# Nanobody variants against an (S)-ureidoglycine aminohydrolase cupin domain protein

The target was an (S)-ureidoglycine aminohydrolase cupin domain-containing protein from Alphaproteobacteria.

Target sequence: MLNYKPGDDVGPLEKWPFDNPDSAYQIKEGDPKASGRTDVGGPGNATRVGIWRCTKGVFECTEQGDELMTILSGRCRLVDLTTGKVSDLETGDSLFVSDGSRVTWHIYEDVTKVFFGHKPDLF

Starting nanobody, numbered sequentially along the chain: EVQLVESGGGLVQPGGSLTLSCAASGFTFSSFDMAWYRQAPGKKRELVAYIYTSGTTDYMKSVKGRFTISRDNAKNSVYLQMNSLRAEDTAVYYCAAFDYEEAKMYWGQGTLVTVSS

Structure prediction before any mutation:
């Protein structure tokens, strides 16, 4: 079993540049830098569990897989560009995003999240 | 003090057009992102259009191609050109300004747009 506690050191993370063509990233403001770690599943699997961190900035992307995320630290807003729905998130808040959602992330304070992703046609 | 004053709302028939304007004061206008949000009765406030200091824009899907956000830094103003209006566009429209450095959002008082035959 794995636990993810707000305030814990998440350990070493790898750079996750904004270059996945399926996510179609567009930096809108600032110079956000993402990093992360896959702890369970990932490429070639239907599920993934891990940590994602991103520094302050604004970027647009297409979300890959259905995802439940929980904010472990930081503060952000997600804007769903399909619906205009706005979700403000801080430590302890969870959000579900459907596969293929086009969103804009506004990272106000460096964000660390834990995620569970599911994609029937595999990551 | 940051002030945002919307104008241009009103009653319009389906298929019609309106231009909303927002006059801004109390801050360095060219340094803020600007946006239009809307709130229909019984619904949460939602993004309509966003314009960054760079001039890059975001639109919610249902308005893309029909609405155009623009800014005039010389006049401290942001505009929303709304074409091909539909009944579902009926809402109070809010001008918003975002200070990226302070991560703080400011709101206008809103202007009502009613799309009805």
């Amino acid at each position: 079993m794995l636990n993810y506690k707000p305030g814990d050191d998440v350990g070493p993370l790898e750079k996750w540049p904004f270059d996945n063509p399926d996510s179609a990233y567009q930096i809108k403001e600032g110079d956000p830098k993402a990093s992360g770690r896959t702890d369970v599943g990932g490429p070639g699997n239907a599920t993934r569990v891990g940590i994602w961190r991103c520094t302050k900035g604004v970027f647009e992307c297409t979300e890959q897989g259905d995802e439940l995320m929980t904010i472990l630290s930081g503060r952000c807003r997600l804007v769903d560009l399909t619906t205009g729905k706005v979700s403000d998130l801080e430590t302890g808040d969870s959000l579900f995003v459907s596969d293929g959602s086009r969103v804009t992330w506004h990272i106000y304070e460096d964000v660390t999240k834990v995620f569970f992703g599911h994609k029937p046609d595999l990551f | 003090e940051v002030q945002l004053v919307e104008s241009g709302g009103g009653l319009v028939q389906p298929g019609g057009s309106l231009t909303l304007s927002c006059a801004a004061s109390g801050f360095t206008f060219s340094s803020f992102d600007m946006a239009w949000y809307r709130q229909a009765p019984g619904k949460k406030r939602e993004l309509v259009a966003y314009i960054y200091t760079s001039g890059t824009t975001d639109y919610m899907k249902s308005v893309k191609g029909r609405f155009t956000i623009s800014r005039d830094n010389a006049k401290n103003s942001v505009y929303l050109q709304m074409n091909s209006l539909r009944a579902e566009d009926t809402a109070v429209y809010y001008c918003a300004a975002f200070d990226y450095e302070e991560a703080k959002m400011y709101w206008g008082q809103g202007t009502l747009v009613t799309v009805s035959s």

All structures were predicted, and every effect on binding was estimated from those models rather than measured.

## 1. Mutant T53I/F98Y

T53I/F98Y was a poorer predicted binder than the starting design, which was kept. Before the swaps, the binder's Phe98 in CDR3 lay against target Tyr108, while Thr53 in CDR2 had no consistent partner. The mutant could not be placed reliably on the target, so its contacts could not show whether the loss of a hydroxyl at position 53 or the addition of one at 98 was responsible.

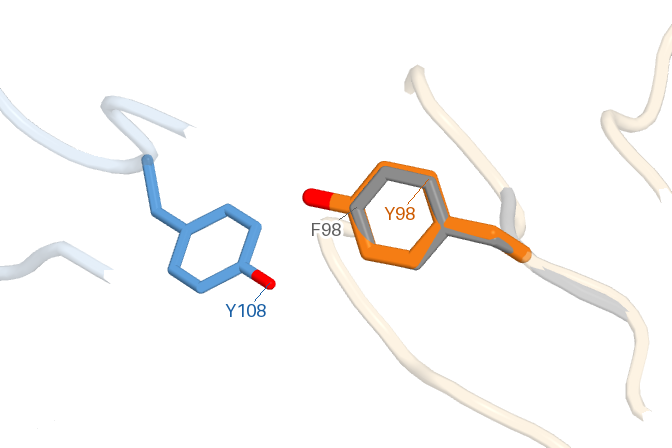
F98Y beside target Tyr108, overlaid on the earlier design's pose, with the old side chain gray, the new one orange and the target blue. Here and below, any dashes link polar atoms that lie close in one sampled model; the text goes by what most predictions agree on, which may be fewer bonds.

## 2. Mutant T56D/E101R

With T56D/E101R the modelled interaction got stronger, and this became the best design so far. In CDR2, Thr56 had simply rested against target Lys28, whereas Asp56 formed a salt bridge with it. In CDR3, Glu101 had made a backbone hydrogen bond to target Lys56, which Arg101 only grazed. The new charge pair probably supplied the gain, since an arginine is an unpromising partner for a lysine, but the swaps were not tested separately.

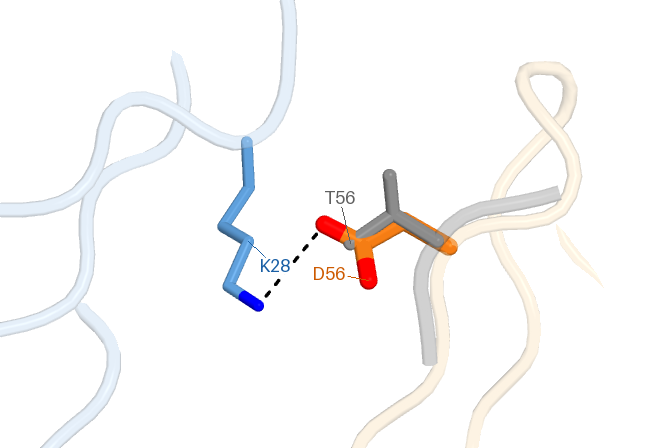
T56D with target Lys28.

## 3. Mutant Y52L/S54A

Predicted binding was much weaker for Y52L/S54A than for the best design so far. The binder's Tyr52 in CDR2 had nestled against target Lys28, Glu29 and Val58, while nearby Ser54 made no lasting contact. No dependable pose emerged for the mutant. Leucine lacks the broad, flat face of tyrosine, which may have mattered here, although a contribution from Ala54 could not be excluded.

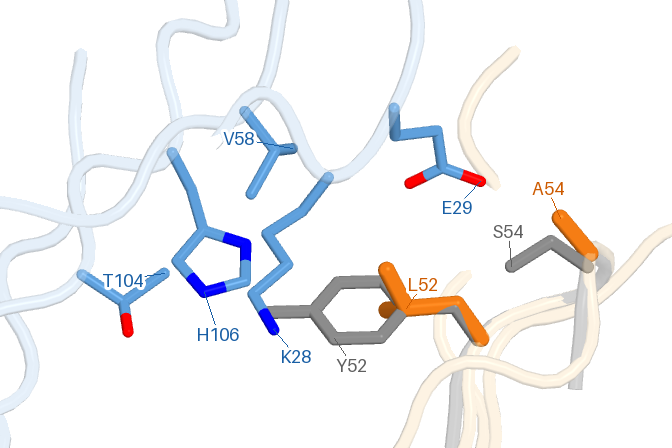
Y52L/S54A overlaid on the earlier pose, near target Lys28, Glu29 and Val58.

## 4. Mutant Y52W/S54Q

Y52W/S54Q was predicted to impair binding severely. Tryptophan kept position 52 aromatic, yet the model no longer settled on a binding arrangement. The space beside target Lys28, Glu29 and Val58 may suit the size of tyrosine in particular, or the longer Gln54 may have disturbed the binder's loop.

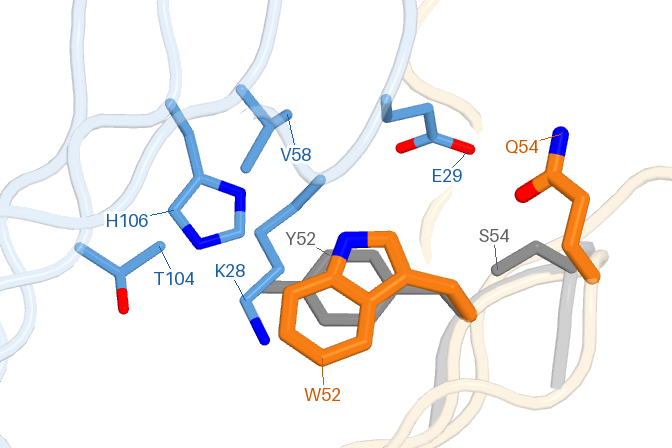
Y52W/S54Q superimposed on the earlier pose, with target Lys28, Glu29 and Val58.

## 5. Mutant D33H/Y100W

D33H/Y100W gave a far poorer predicted binder. Tyr100 in CDR3 had lain across target Lys56, Gly57 and Val58 and hydrogen-bonded to the Gly57 backbone. Asp33 in CDR1 had sat near target Glu29, another negative charge. Removing that like-charge pairing might have been expected to help, which cast suspicion on the bulkier Trp100, but the mutant's placement was too uncertain to tell.

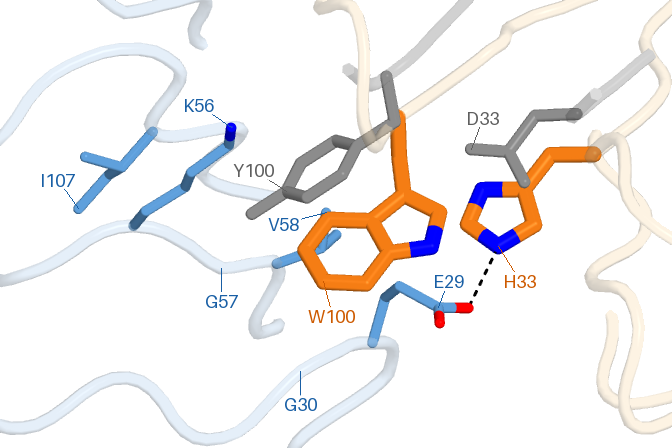
D33H/Y100W with target residues including Glu29, Lys56, Gly57 and Val58.

## 6. Mutant R101L/M105I

The modelled interaction got much weaker with R101L/M105I. The binder's Arg101 and Met105, both in CDR3, had only brushed target Lys56 and Arg77, respectively. Leucine and isoleucine offer nothing to pair with those positive charges. The mutant had no trustworthy pose, and such marginal earlier contacts did not explain the size of the loss.

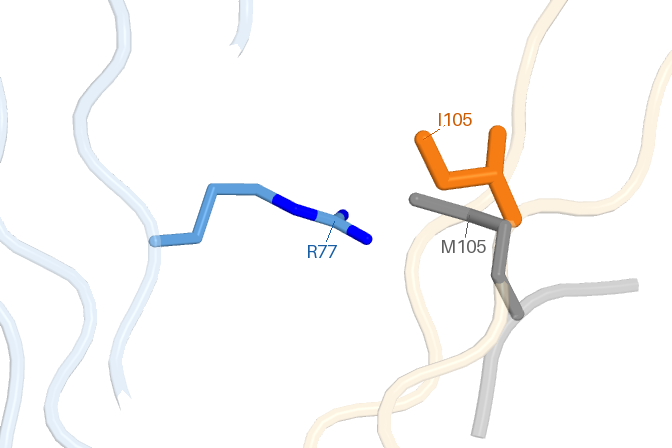
M105I beside target Arg77.

## 7. Mutant T53H/A103W

For T53H/A103W, predicted binding was far weaker, leaving mutant 2 as the best design so far. The small Ala103 in CDR3 had fitted against target Tyr108, and the binder's Thr53 had just reached target Glu29. Both swaps introduced rings where short side chains had been. Crowding was a plausible cause, though there was no reliable model of the complex to confirm it.

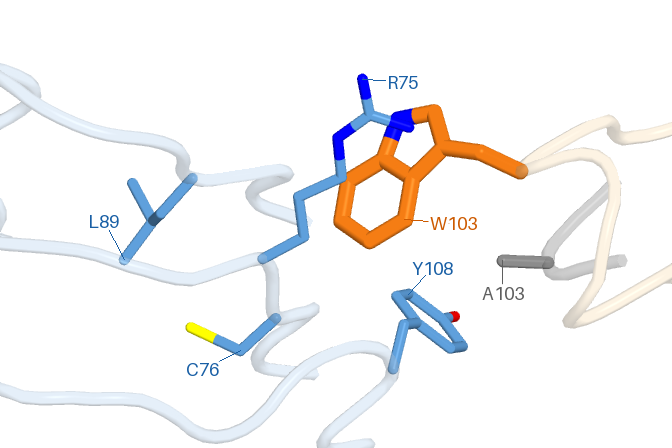
A103W among target Arg75, Cys76, Leu89 and Tyr108.

## 8. Mutant R101E/M105D

R101E/M105D was a much better predicted binder and became the best design so far, carrying Asp56 forward with it. Glu101, the starting residue, regained its backbone hydrogen bond to target Lys56 and also made a salt bridge with it. Asp105 paired with target Arg77, which methionine had hardly reached. Matching both basic residues with acids likely explained the gain, though the share of each swap was unknown.

Elsewhere, the binder's Asp33 and Thr53 closed in on target Glu29, with Thr53 adding a backbone hydrogen bond. The binder's Asp58 lost its salt bridge to target Lys28.

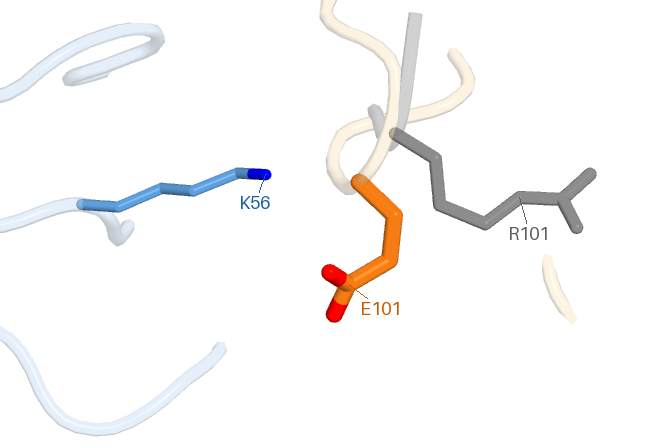
R101E next to target Lys56.

## 9. Mutant D33Y/D58M

D33Y/D58M was predicted to impair binding greatly relative to mutant 8. The two binder aspartates had sat near like charges, target Glu29 and Glu60. Tyr33 now lay against target Glu29, Val58 and His106, and both it and the binder's Tyr50 hydrogen-bonded to His106. Met58 in CDR2 kept the contact with target Leu81 and leaned on Glu60. These contacts looked favorable and did not account for the loss.

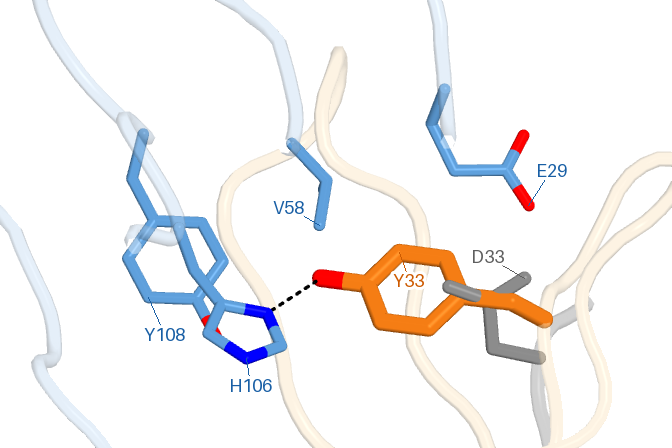
D33Y with target Glu29, Val58, His106 and Tyr108.

## 10. Mutant D56Y/E101Q

D56Y/E101Q weakened the modelled interaction. The binder's Tyr56 only skimmed target Lys28, and Gln101 kept the backbone hydrogen bond to target Lys56 but had no charge to pair with it. The binder's Asp58 took up a salt bridge with Lys28, apparently without making up for the pairs that were lost.

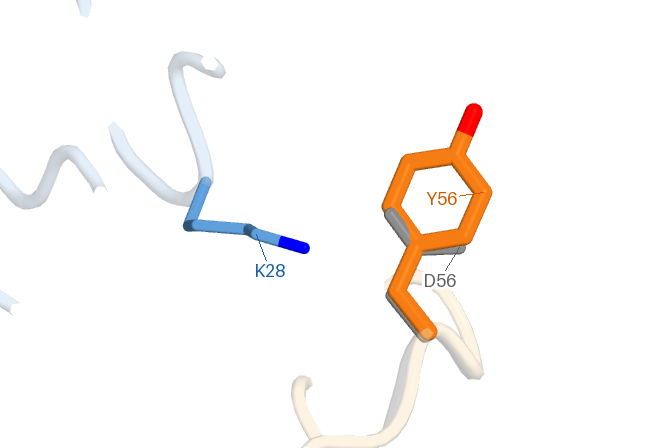
D56Y beside target Lys28.

## 11. Mutant Y52L/F98Y

Y52L/F98Y made a much poorer predicted binder. Leu52 still contacted target Lys28 and Glu29 and also reached Val58, while Tyr98 stayed against target Tyr108. New hydrogen bonds appeared elsewhere, but the binder's Asp33 and Thr53 lost their packing against Glu29, as did its Tyr50 against target His106. That looser fit may have caused the drop. Each swap had also appeared in an earlier losing mutant, though never alone.

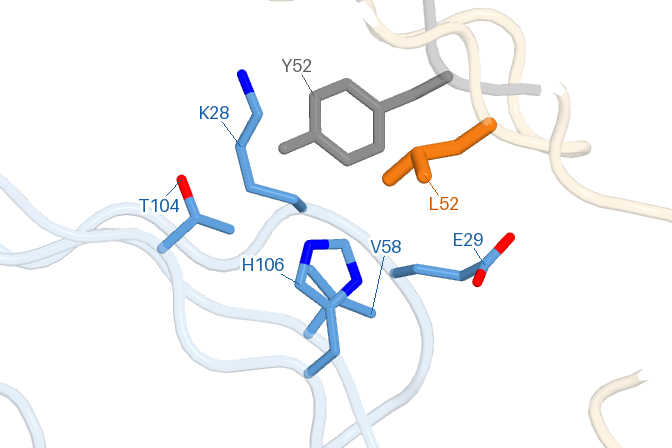
Y52L among target Lys28, Glu29, Val58, Thr104 and His106.

## 12. Mutant D33R/Y50H

Predicted binding was essentially unchanged by D33R/Y50H, and the swaps were not kept. Although its charge complemented target Glu29, Arg33 instead lay against target His106 and hydrogen-bonded to it. In CDR2, His50 contacted target Val79 where Tyr50 had contacted His106, and Thr53 lost its packing with Glu29. Gains and losses may have roughly cancelled.

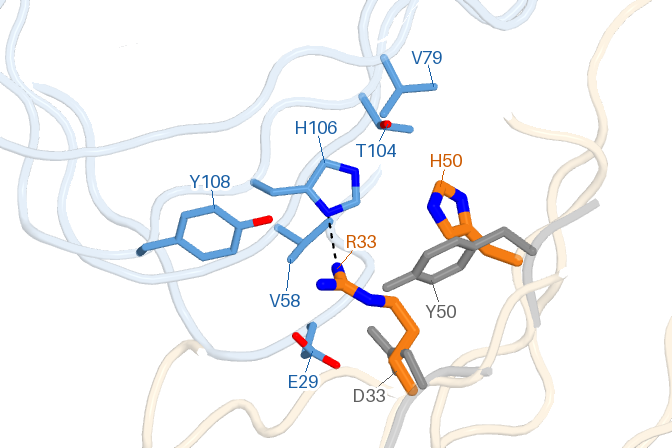
D33R/Y50H with target residues including Glu29, Val79 and His106.

## 13. Mutant D33H/F98W

The modelled interaction got weaker with D33H/F98W. His33 hydrogen-bonded to target Glu29, and Trp98 spanned target Arg77 and Tyr108. The binder's Asp58 and Tyr100 gained polar contacts too. However, its Tyr52 and Thr53 no longer fitted against Glu29, and the Thr53 backbone hydrogen bond disappeared, suggesting that the hold of CDR2 on Glu29 was worth more than the additions.

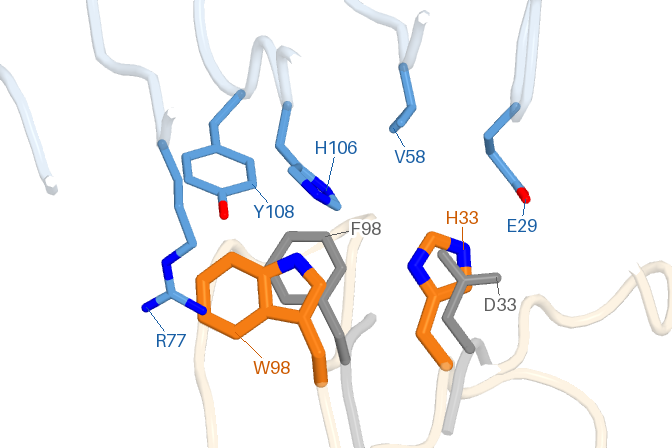
D33H/F98W near target Glu29, Arg77 and Tyr108.

## 14. Mutant T53N/D58Y

T53N/D58Y was predicted to impair binding. The binder's Thr53 had held target Glu29 through packing and through backbone and side-chain hydrogen bonds, whereas Asn53 scarcely met it. Tyr58 lay against target Leu81 and Arg102. The pose also shifted, with the binder's Asp33 leaving Glu29 for target His106, and framework Tyr37 replacing Glu46 against target Gly84. Either the lost hold on Glu29 or the accommodation of a large ring could have been costly.

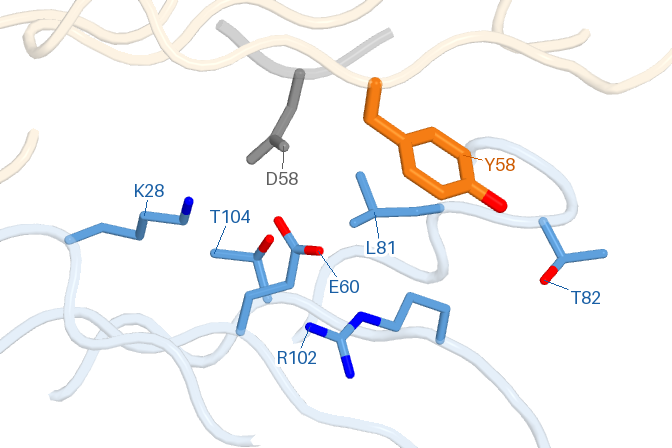
D58Y with target residues including Glu60, Leu81 and Arg102.

## 15. Mutant E101F/A103I

E101F/A103I was a poorer predicted binder than the best design so far. Phe101 retained the backbone hydrogen bond to target Lys56 but could not form the salt bridge. Ile103 reached target Arg75 as well as Tyr108, while the binder's Phe98 moved from Tyr108 to target Arg77. The larger residue at 103 may have displaced Phe98, adding to the cost of the missing charge.

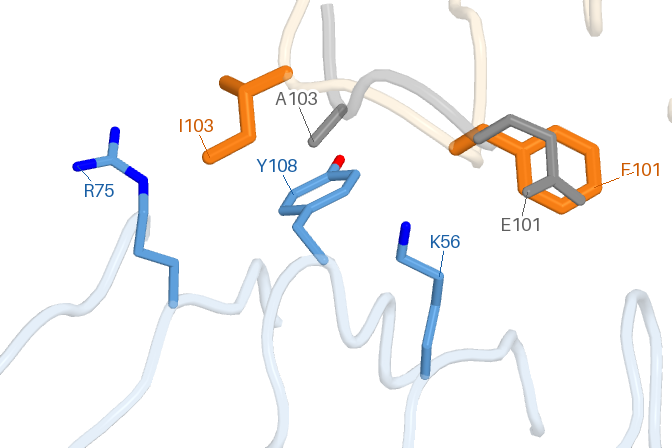
E101F/A103I beside target Lys56, Arg75 and Tyr108.

## 16. Mutant E101D/D105S

With E101D/D105S, predicted binding was weaker. The shorter Asp101 still paired with target Lys56 but lost the backbone hydrogen bond, and neutral Ser105 made only a glancing contact with target Arg77. The binder's Tyr100 gained hydrogen bonds to the target backbone, while its Asp33 and Thr53 loosened from target Glu29. Keeping an acid at 101 was apparently not enough when the rest of this network changed.

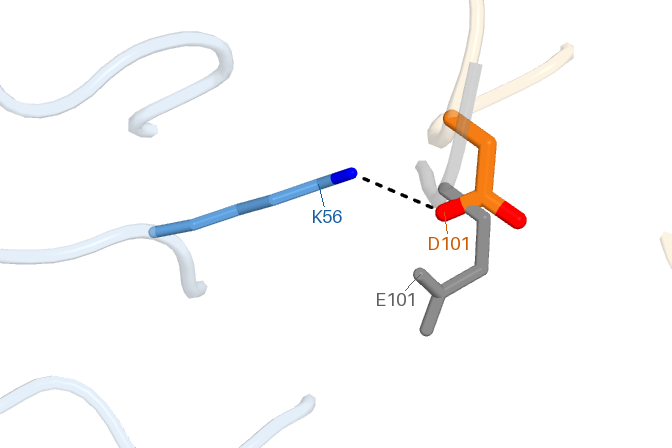
E101D with target Lys56.

## 17. Mutant D56S/F98Y

D56S/F98Y led to a weaker modelled interaction. Ser56 made a hydrogen bond to target Lys28 in place of the salt bridge, which passed to the binder's Asp58. Tyr98 rested on target Tyr108 as phenylalanine had. The lost charge at 56 was the more visible explanation, but every mutant containing F98Y had fared poorly, so that swap remained suspect.

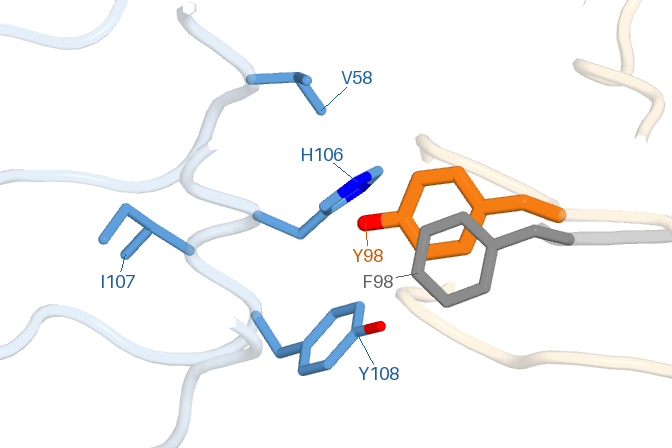
F98Y among target Val58, His106, Ile107 and Tyr108.

## 18. Mutant T53R/E101R

T53R/E101R was about as good a predicted binder as mutant 8, which remained the best design so far. Arg53 exchanged threonine's hydrogen bonds to target Glu29 for a salt bridge. Arg101 kept the backbone hydrogen bond to target Lys56 but gave up the charge pairing. A bridge gained in CDR2 may have offset the one lost in CDR3.

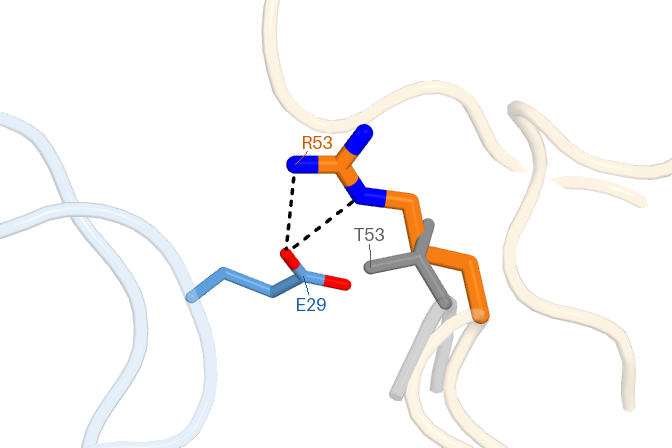
T53R next to target Glu29.

## 19. Mutant D56G/Y59D

D56G/Y59D was predicted to impair binding. Without a side chain, the binder's Gly56 had no persistent target contact, while its position 59 stayed at the fringe of target Leu81. The binder's Thr57 and Asp58 engaged target Lys28 instead, but its Asp33, Thr53 and Tyr100 all lost packing against target Glu29. Once again, a salt bridge from Asp58 seemed an inadequate substitute for the one from Asp56.

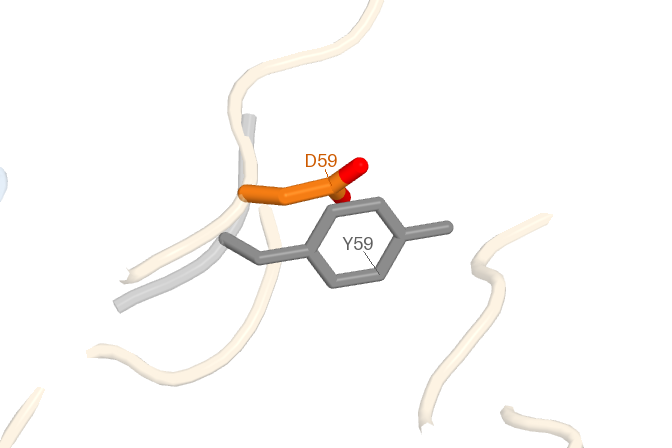
Y59D, with no target residue near enough to be drawn.

## The best design

Mutant 8 was the best overall, with a confidently modelled interface and much stronger predicted binding than the start. Because position 101 returned to glutamate, its net change was T56D/M105D.

Final sequence: EVQLVESGGGLVQPGGSLTLSCAASGFTFSSFDMAWYRQAPGKKRELVAYIYTSGDTDYMKSVKGRFTISRDNAKNSVYLQMNSLRAEDTAVYYCAAFDYEEAKDYWGQGTLVTVSS

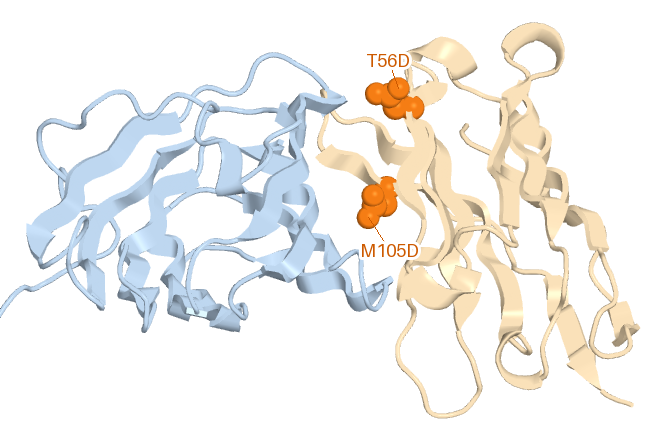
The whole final complex, with the target pale blue, the binder pale orange and the side chains that differ from the start as orange spheres.

## What this target wants from a binder

The predictions favored acidic side chains facing the target's basic ones: binder Asp56 with target Lys28, Glu101 with target Lys56, and Asp105 with target Arg77. They also favored a close polar partner for target Glu29, supplied by Thr53, with arginine a possible alternative.

Around these pairs, the preferred design kept aromatic packing from Tyr52 on target Lys28 and Glu29, Tyr100 on target Glu29, Lys56 and Gly57, and Phe98 on target Tyr108, alongside a small Ala103. Framework Leu47 and Lys61 made backbone hydrogen bonds to target Gly84 and Leu81, but were never varied.

The predictions argued against removing the acid at binder position 56 or 105, replacing Tyr52 or Asp58, or enlarging positions 98, 100 and 103. Mutants that removed the like charges at 33 and 58 brought no predicted gain, even when they added contacts. Since all swaps came in pairs, each single-position preference remained an inference.